# Substitutions in a Minibinder Against a Bacterial MORN Repeat-Containing Protein

The target was a MORN repeat-containing protein from Bacteria, and the binder was a small designed protein.

Target sequence: MNEYLKKITDGDRISLLREDFLQEGEGTIAFPDGGSYTGSFHPGRFSGSGKYTWPDEAVYNGQWEDGLPNGTGWMILPDGRIYDGEWRDGMPHGTGTETLAEGGRYDGEWLMGQKSGKGMMIFADGKKYDGEWDHDVCHGQGTLHFADGSRYTGIWKDGDFFGKGTLTLASGSSFEGEWKGEEFIMH

Starting binder sequence: DDDDDDDDDDAFARQQTQILNDFFRYLLSGRDSDFEDQFDFLLEIIELLEELEKNGDGGKTFRFRRRR

Folding the sequences together gives this model.
């Protein structure tokens, strides 16, 4: 096919021939759904540094490998969330920060696009959770911190309280208890 | 034929954008912990314990039941 140099330019759209997309270098390509990419290519794939804009104006800017986010980068979602950190195969991975539109933040570990491992969720009102995560929920040991300096240290299972826990008041006094079903029993 | 070339470009573009859109949709579908309910429940307990501490009351077993 000797049409690889042919480019179609319309006042309402821009498109590149497949051969241009297959060449190593830098450039811009606009997709039929309204998305676009500006950045580096390695034959047939987004590679190196690049910025992808979705039709709803979500944005990823960072490193690419084999057409997917891979390495360091940041993404702005349409609902105002921002993820800034490590990526693998198009997903949050390793260490990264998710900032919520209302000012909350997660700093911590990620596996396959989900909060997993050690992480801290910080709220704008001074509350926070500092502890372990699995599949986007609290799971394992952790501490809830209240704005007044009180805290609860305990165990979570699948996003809910589990097992033993300790409440520590702002005064420094501590109280131990244990969950039995939906009851927290303290002595 | 231009239709064949356009169809090939469209298929490639759809494949690439579908891959990225699938990952984008996945990022939007995460689970969340119910921190509001957890903080609210524990705050009630904390406030009671603070009141008992002022009055010097201790040595009791307390049972706090959550409604979900």
């Amino acid at each position: 096919m000797n049409e690889y140099l042919k480019k179609i330019t319309d006042g309402d759209r821009i498109s590149l021939l497949r051969e241009d997309f297959l060449q190593e270098g830098e450039g811009t390509i606009a997709f039929p759904d309204g998305g676009s990419y500006t950045g580096s290519f390695h034959p047939g794939r987004f590679s190196g540094s690049g910025k992808y804009t979705w039709p709803d104006e979500a944005v990823y800017n960072g490193q690419w490998e084999d057409g997917l986010p891979n390495g360091t980068g940041w993404m702005i979602l349409p609902d105002g969330r921002i993820y800034d950190g490590e990526w693998r195969d198009g997903m949050p991975h390793g260490t990264g920060t998710e900032t919520l539109a209302e000012g909350g933040r997660y700093d911590g570990e990620w596996l396959m696009g989900q909060k997993s491992g050690k992480g801290m969720m910080i709220f704008a009102d001074g509350k926070k959770y500092d502890g372990e995560w699995d599949h986007d929920v609290c799971h394992g040991q952790g501490t809830l911190h209240f704005a007044d300096g009180s805290r609860y240290t305990g165990i979570w299972k699948d996003g809910d309280f589990f097992g033993k826990g300790t409440l520590t008041l702002a005064s420094g006094s501590s109280f131990e208890g244990e969950w039995k079903g939906e009851e927290f029993i303290m002595h | 034929d231009d239709d064949d070339d356009d169809d090939d470009d469209d298929a490639f573009a759809r494949q690439q954008t579908q891959i990225l859109n699938d990952f984008f949709r996945y990022l939007l579908s995460g689970r969340d912990s119910d921190f509001e309910d957890q903080f609210d429940f524990l705050l009630e307990i904390i406030e009671l314990l603070e009141e008992l501490e002022k009055n010097g009351d201790g040595g009791k077993t307390f049972r706090f039941r959550r409604r979900r």

Every structure and every outcome described here was computed; none was measured in an experiment.

## Trial 1: A11→P/F23→A/F39→A

With A11→P/F23→A/F39→A, the binder was predicted to hold the target less firmly than the template, which at this point was the starting design. F23, on the binder's second helix, had rested against the target's L68, G90 and M91; A23 kept only a slight touch on G90. F39, on the third helix, had covered F123, K127, L144 and F146, and A39 reached K127 alone. Position 11 met no target residue before or after. The binder also settled differently, and its F24 and Y26 each lost some contact. The likely reason is the loss of two large aromatic side chains from a largely hydrophobic surface, though the trial cannot divide the blame among the three substitutions. The template stayed as it was.

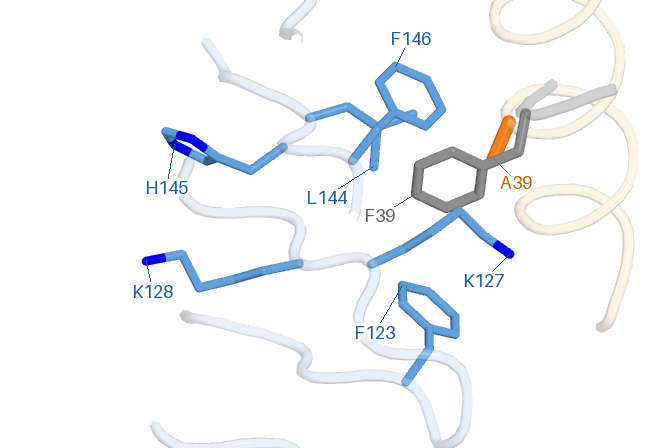
Close-up of F39→A, with the old side chain in gray, the new one in orange, and the target's F123, K127, K128, L144, H145 and F146 in blue. In every panel, a dashed line is a polar contact in that particular model; only those that persist from model to model count as bonds in the text.

## Trial 2: F12→Q/Q38→K

Put simply, F12→Q/Q38→K made this binder stick to the target far less tightly, according to the prediction. F12, near the start of the second helix, had lain against the target's F21, and Q12 found no lasting partner. On the third helix, Q38 had hydrogen-bonded to W156 and to the backbone of G159 while resting against F161. K38 kept F161 and formed a salt bridge with D160, but both hydrogen bonds were gone. The new charge pairing evidently did not make up for what was lost, perhaps because polar Q12 suited the aromatic F21 poorly. The whole binder shifted as well, so neither substitution can be judged alone. The template was unchanged.

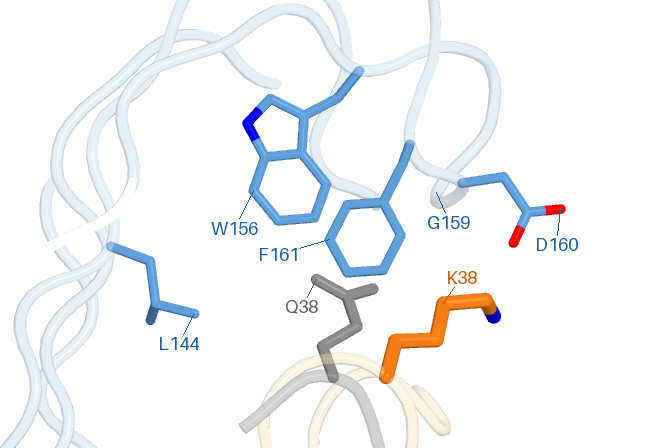
Close-up of Q38→K, with the old side chain in gray, the new one in orange, and the target's L144, W156, G159, D160 and F161 in blue.

## Trial 3: L20→Y/F24→A

The L20→Y/F24→A variant's affinity probably stayed level with the template's. These positions lie one turn apart on the second helix. L20 had rested on the target's F46, Y52 and W64, while F24 had covered W54, D56, A58, M75, L77 and P78. After the substitutions, A24 made only faint contact with L77 and R81, but Y20 lay against W54, D56, A58 and L77 and hydrogen-bonded to D56. The larger tyrosine thus took over part of the surface that F24 had given up, which may be why the two changes roughly cancelled out. The design was not adopted.

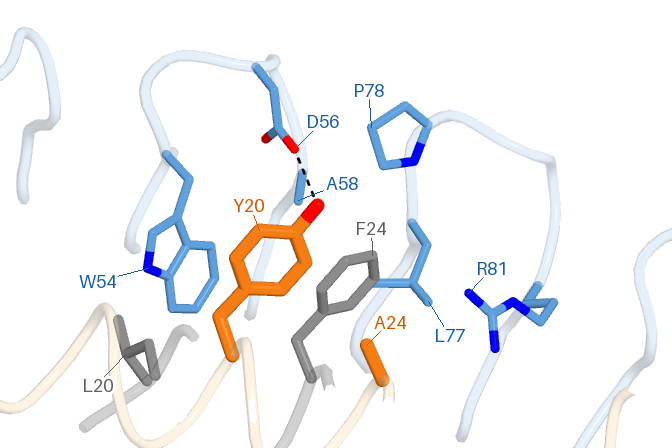
Close-up of L20→Y and F24→A, with the old binder laid onto the new pose, old side chains in gray, new ones in orange, and the target's W54, D56, A58, L77, P78 and R81 in blue.

## Trial 4: F12→W/G59→P/T61→G

In the F12→W/G59→P/T61→G variant, the bond with the target was predicted to be stronger than in the template. W12 kept the contact with the target's F21 and added F31. In the loop before the binder's strand, G59 had touched nothing, whereas P59 rested against F175 and M186. At the start of that strand, T61 had made only light contact with I185, M186 and H187; G61 formed a backbone-to-backbone hydrogen bond with M186. Broader nonpolar contact at both ends of the interface probably helped, but the three substitutions were not separated. All three were carried forward into the new template.

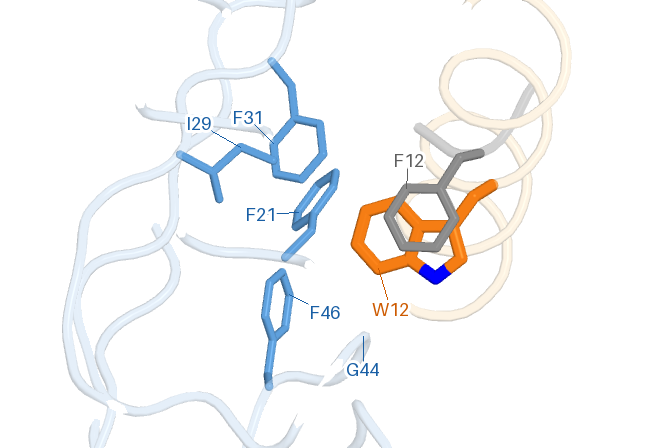
Close-up of F12→W, with the old side chain in gray, the new one in orange, and the target's F21, I29, F31, G44 and F46 in blue.

## Trial 5: F24→I/L49→F/R66→N

With F24→I/L49→F/R66→N, the binder was predicted to hold the target far less firmly. I24 kept W54, M75 and L77 but lost D56, A58 and P78. F49, on the third helix, met the same residues as L49 had: L167, L169, F175 and M186. The clearest change came at the end of the binder's strand, where R66 had formed salt bridges with the target's D160 and E182. N66 still lay near W179 and E182 and kept its backbone hydrogen bond to E182, but, being uncharged, it could form neither salt bridge. That loss is a plausible contributor, not a proven cause. The template remained in place.

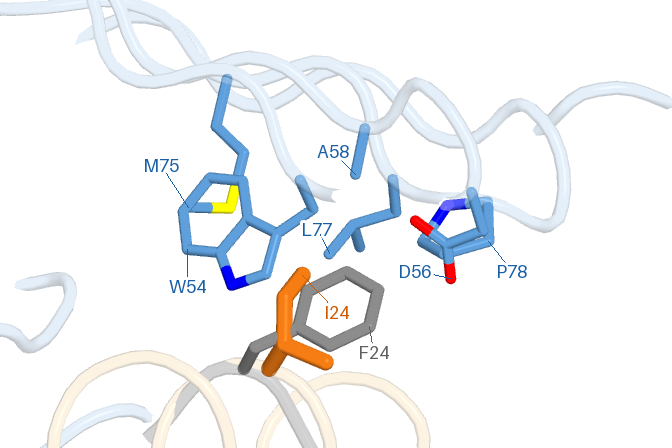
Close-up of F24→I, with the old side chain in gray, the new one in orange, and the target's W54, D56, A58, M75, L77 and P78 in blue.

## Trial 6: T17→I/L43→F/R65→Y

Put simply, T17→I/L43→F/R65→Y was predicted to make this binder stick to the target less tightly. On the second helix, I17 rested on F31 just as T17 had. On the third, F43 kept L43's contact with F146 and added D148. On the strand, R65 had formed a salt bridge with the target's E183; Y65 stayed beside E183 and also met E182, but without a positive charge it could not pair with either acid. This is the most visible loss among the three positions and may explain the result. Elsewhere, Y26 lost M91 and S33 lost its hydrogen bond to the backbone of C138. None of the three was kept.

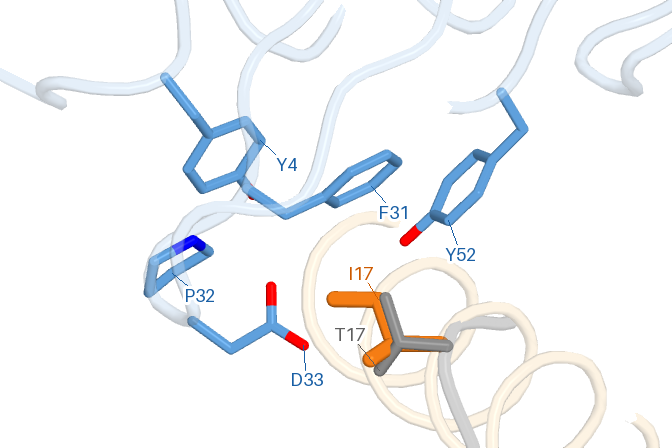
Close-up of T17→I, with the old side chain in gray, the new one in orange, and the target's Y4, F31, P32, D33 and Y52 in blue.

## Trial 7: D7→N/L20→K/Q38→M

The D7→N/L20→K/Q38→M variant's affinity probably stayed level with the template's. Position 7, on the first helix, was away from the target throughout. L20 had rested on Y52, W54 and W64, and K20 retained only W54. M38 lost Q38's hydrogen bonds to W156 and to the backbone of G159, yet still lay against W156 and F161. Nearby, F23 gained W54, P69 and W87 while losing L68. Those new aromatic and nonpolar contacts may have offset the losses. The template did not change.

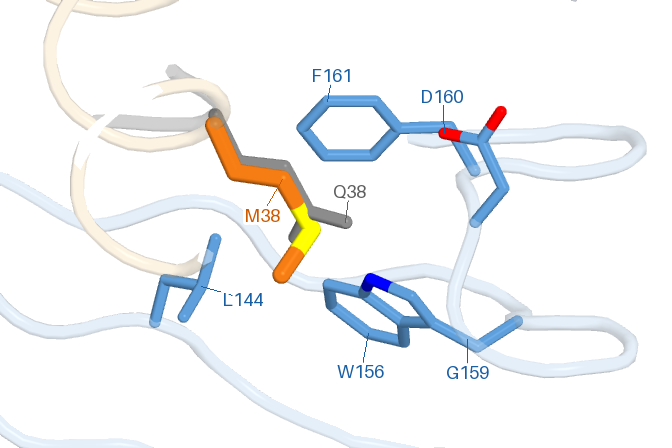
Close-up of Q38→M, with the old side chain in gray, the new one in orange, and the target's L144, W156, G159, D160 and F161 in blue.

## Trial 8: I19→V/F39→L/F41→Y

In the I19→V/F39→L/F41→Y variant, the bond with the target was predicted to be far weaker than in the template. I19, on the second helix, had only grazed L68, and V19 did the same. On the third helix, L39 held F123, K127 and L144 but lost F146. F41 had rested against W179, while Y41 touched no target residue consistently. The shrunken aromatic and nonpolar contact along the third helix is the likeliest reason, although the size of the drop seems more than these contacts alone would suggest. The substitutions were dropped.

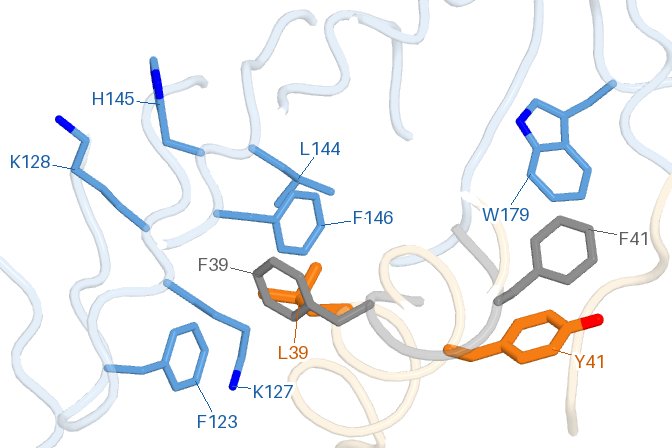
Close-up of F39→L and F41→Y, with old side chains in gray, new ones in orange, and the target's F123, K127, K128, L144, H145, F146 and W179 in blue.

## Trial 9: T17→D/L43→I

With T17→D/L43→I, the binder was predicted to hold the target just as firmly. D17 kept T17's contact with F31 and gained a hydrogen bond to Y52, but it also placed a negative charge close to the target's D33. The favorable and unfavorable effects may have balanced. On the third helix, I43 rested on F146 as L43 had, an unsurprising result for two nonpolar side chains of the same size. The template was retained.

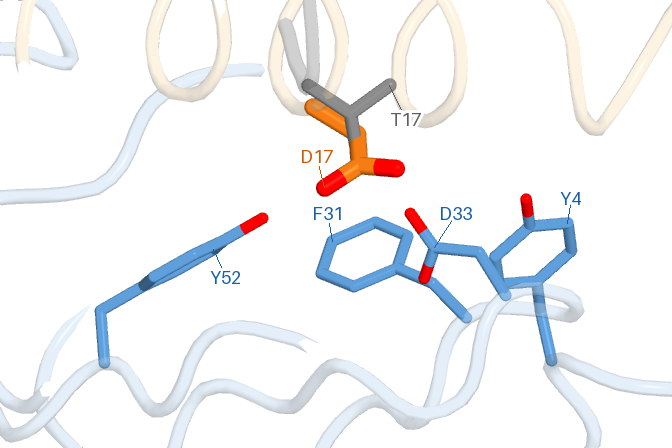
Close-up of T17→D, with the old side chain in gray, the new one in orange, and the target's Y4, F31, D33 and Y52 in blue.

## Trial 10: D9→W/W12→F/F64→R

Put simply, D9→W/W12→F/F64→R was predicted to make this binder stick to the target far less tightly. In the template, D9, in the loop before the second helix, formed a salt bridge with the target's R18; W12 rested on F21 and F31; and F64, on the strand, lay against M186 and shared a backbone hydrogen bond with F184. For the variant, the modelling gave no placement reliable enough to read contacts from. The cause therefore cannot be traced to any one position. The template was unchanged.

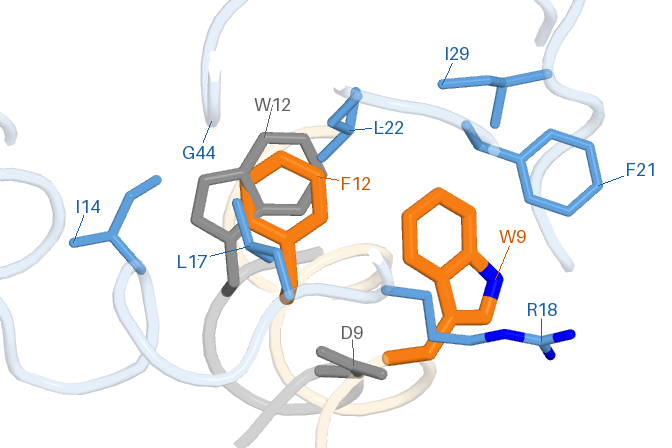
Close-up of D9→W and W12→F, with old side chains in gray, new ones in orange, and the target's I14, L17, R18, F21, L22, I29 and G44 in blue.

## Trial 11: L42→F/F64→Y

The L42→F/F64→Y variant's affinity probably sank below the template's. On the third helix, F42 kept all of L42's partners, F146, Y152, F161 and L167, and added W179 and F184. On the strand, Y64 kept the backbone hydrogen bond to F184 but lost the contact with M186. F62 also left M186, and R66 lost its salt bridge with E182. The gains at position 42 did not carry the design, perhaps because the strand's hold on the target had loosened. Neither substitution was adopted.

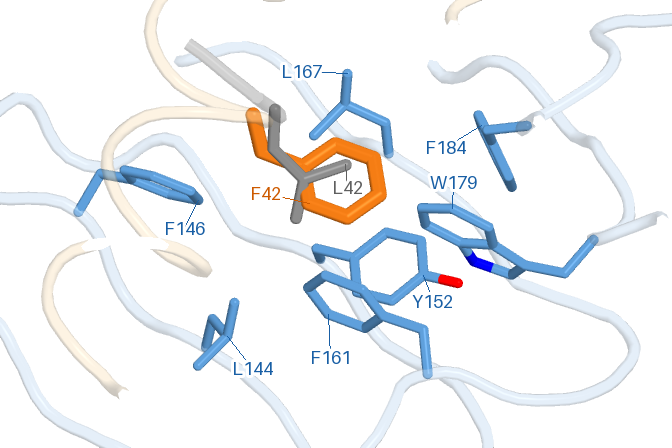
Close-up of L42→F, with the old side chain in gray, the new one in orange, and the target's L144, F146, Y152, F161, L167, W179 and F184 in blue.

## Trial 12: A11→P/F24→L

In the A11→P/F24→L variant, the bond with the target was predicted to be stronger than in the template. L24 touched less than F24 had, keeping W54, A58 and P78 but losing D56, M75 and L77. P11, at the start of the second helix, made slight contact with L16. Close by, D10 formed a salt bridge with the target's R18, and W12 gained L16 and L17. These additions may have outweighed the smaller footprint at position 24, though the trial does not show which substitution brought them about. Both were carried forward, joining W12, P59 and G61 in the template.

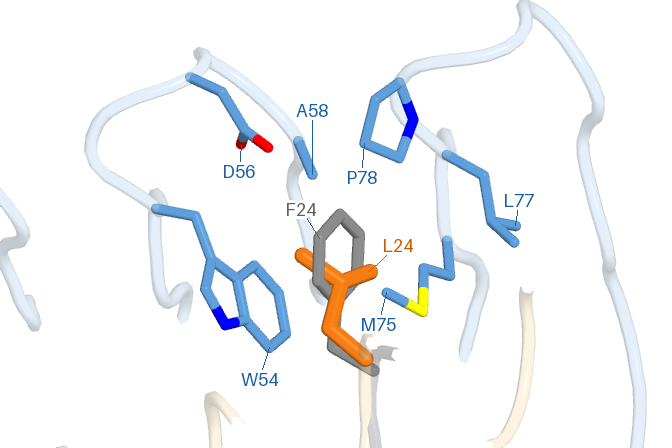
Close-up of F24→L, with the old side chain in gray, the new one in orange, and the target's W54, D56, A58, M75, L77 and P78 in blue.

## Trial 13: A13→Q/Q16→M

With A13→Q/Q16→M, the binder was predicted to hold the target far less firmly. Q13 kept A13's contact with F31 and added P32. Q16 had rested on F46 and hydrogen-bonded to the backbone of G67; M16 touched I14, F31 and F46 but, lacking a polar group suited to the task, gave up that hydrogen bond. Its loss may have mattered. Farther away, R31 lost V137 and its salt bridge with D158, and S33 lost its hydrogen bond to the backbone of C138. The template stayed the same.

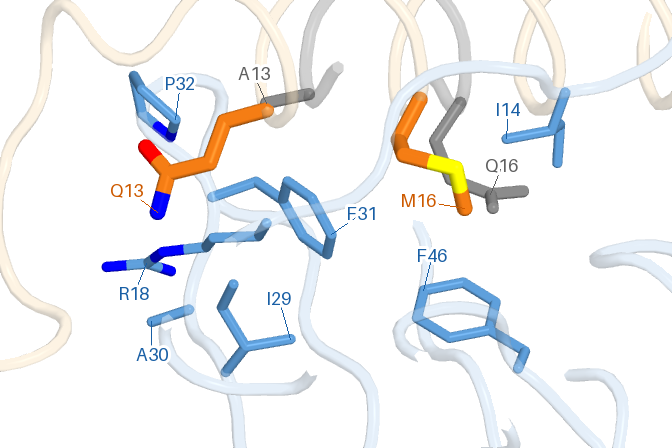
Close-up of A13→Q and Q16→M, with old side chains in gray, new ones in orange, and the target's I14, R18, I29, A30, F31, P32 and F46 in blue.

## Trial 14: F35→L/E53→D

Put simply, F35→L/E53→D was predicted to make this binder stick to the target just as before. Both positions are on the third helix. L35 kept M121, F123, Y129 and C138 but lost W133 and L144. D53 kept E53's hydrogen bond to S173, lost the one to S171, and met F175. Both replacements preserved the general character of the original side chain, which may be why the losses were tolerated. The design did not replace the template.

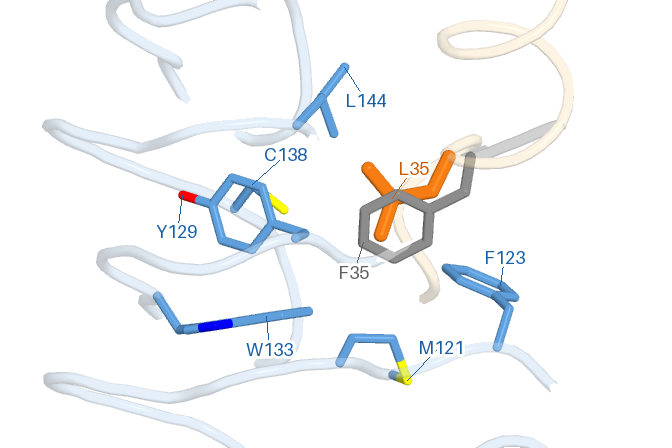
Close-up of F35→L, with the old side chain in gray, the new one in orange, and the target's M121, F123, Y129, W133, C138 and L144 in blue.

## Trial 15: Q16→M/Q38→K

The Q16→M/Q38→K variant's affinity probably sank far below the template's. M16 rested on F31 and F46 but again lacked the hydrogen bond to the backbone of G67. K38 exchanged Q38's hydrogen bonds to W156 and the backbone of G159 for a salt bridge with D160, while keeping F161. One charge pairing was probably poor compensation for polar contacts lost on two helices. The two effects cannot be separated here. The template was kept.

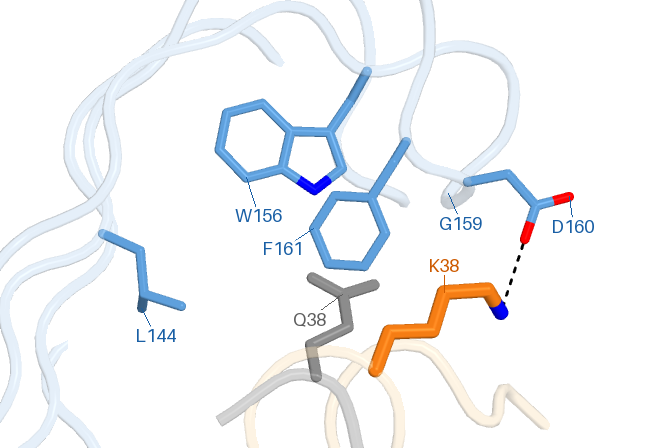
Close-up of Q38→K, with the old side chain in gray, the new one in orange, and the target's L144, W156, G159, D160 and F161 in blue.

## Trial 16: Q38→K/I45→V/E53→D

In the Q38→K/I45→V/E53→D variant, the bond with the target was predicted to be weaker than in the template. This time K38 kept the hydrogen bond to the backbone of G159 and lay near D160 and F161, but it lost W156 and formed no salt bridge. V45, a smaller side chain, held L167 and lost F184. D53 kept S173, lost S171, and rested on L169 and F175. The reduced contact at positions 38 and 45 may account for the result. None of the substitutions was carried forward.

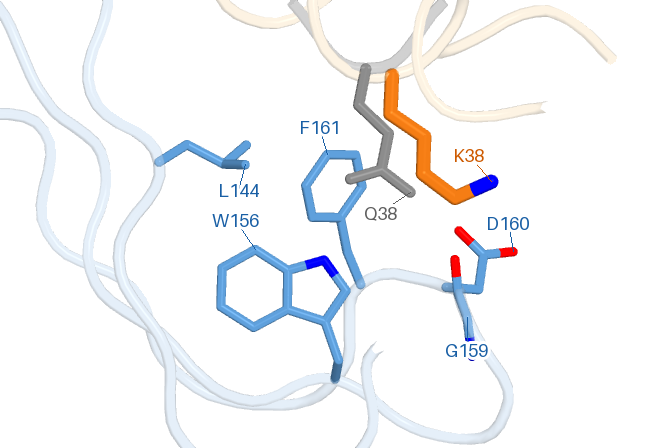
Close-up of Q38→K, with the old side chain in gray, the new one in orange, and the target's L144, W156, G159, D160 and F161 in blue.

## Trial 17: L20→F/F64→M

With L20→F/F64→M, the binder was predicted to hold the target less firmly. F20 kept W54 but lost Y52 and W64, along with the hydrogen bond from the backbone of residue 20 to W54. M64 preserved the strand's backbone hydrogen bond to F184 but not the contact with M186. The binder moved as a whole, and D10 lost its salt bridge with R18. A bulkier side chain at position 20 may have fitted less well, but the shift and the second substitution leave that uncertain. The template again stood.

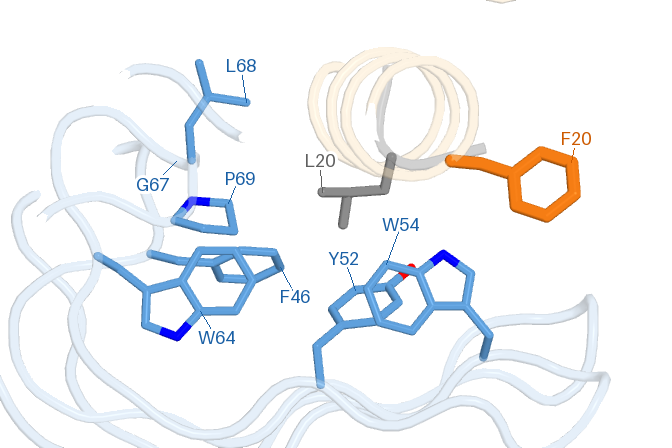
Close-up of L20→F, with the old side chain in gray, the new one in orange, and the target's F46, Y52, W54, W64, G67, L68 and P69 in blue.

## The Final Design

The best design overall was the template set in trial 12, which carried A11→P, F12→W, F24→L, G59→P and T61→G. It was predicted to bind better than the starting design.

Final binder sequence: DDDDDDDDDDPWARQQTQILNDFLRYLLSGRDSDFEDQFDFLLEIIELLEELEKNGDGPKGFRFRRRR

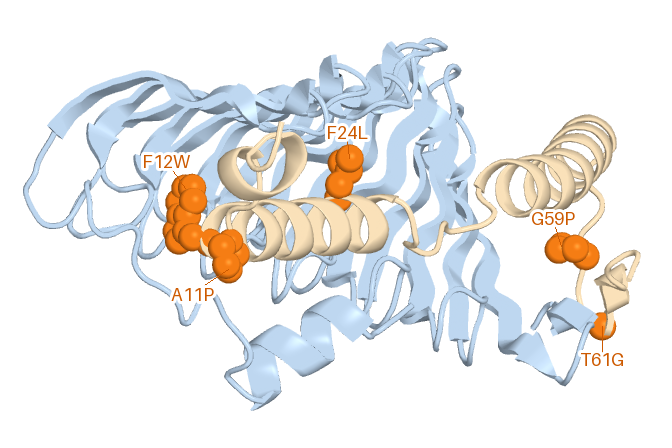
The whole final complex, with the target in pale blue, the binder in pale orange, and the side chains that differ from the start shown as orange spheres.

## What This Target Wants from a Binder

The predictions favor a binder that lays two helices across the target's aromatic and nonpolar surface and pins its last strand along the target's edge. On the second helix, position 12 appears to want a large aromatic side chain: tryptophan, facing F21, F31 and neighboring residues, came with an improvement, and glutamine with a large loss. Position 16 favors glutamine, which reaches the backbone of G67; both trials with methionine fell far below the template. Leucine is the safest choice at position 20, although tyrosine and lysine each appeared in designs that held level. Leucine also served well at position 24, but only in company with A11→P.

On the third helix, F39 and F41 are best left aromatic, since the trials that replaced them lost contact and predicted strength. Position 35 tolerated leucine. At position 38, glutamine or an uncharged replacement such as methionine looks preferable to lysine, which was present in three weaker designs despite the nearby D160.

On the strand and its end, the predictions favor phenylalanine at position 64, against M186, and arginine at positions 65 and 66, opposite the acidic E183, D160 and E182. Every trial that altered one of these three came out weaker, though always alongside other substitutions. Proline at 59 and glycine at 61 arrived together with W12, so their separate value is unknown.

What to avoid, then, is trimming the large aromatic side chains that cover the nonpolar surface, removing the positive charges that face the target's acids, and trading well-placed polar contacts for a single new charge. The hydrogen bond from S33 to the backbone of C138 also deserves watching: wherever it was reported lost, the design was predicted to be weaker, though whether as cause or consequence remains unclear.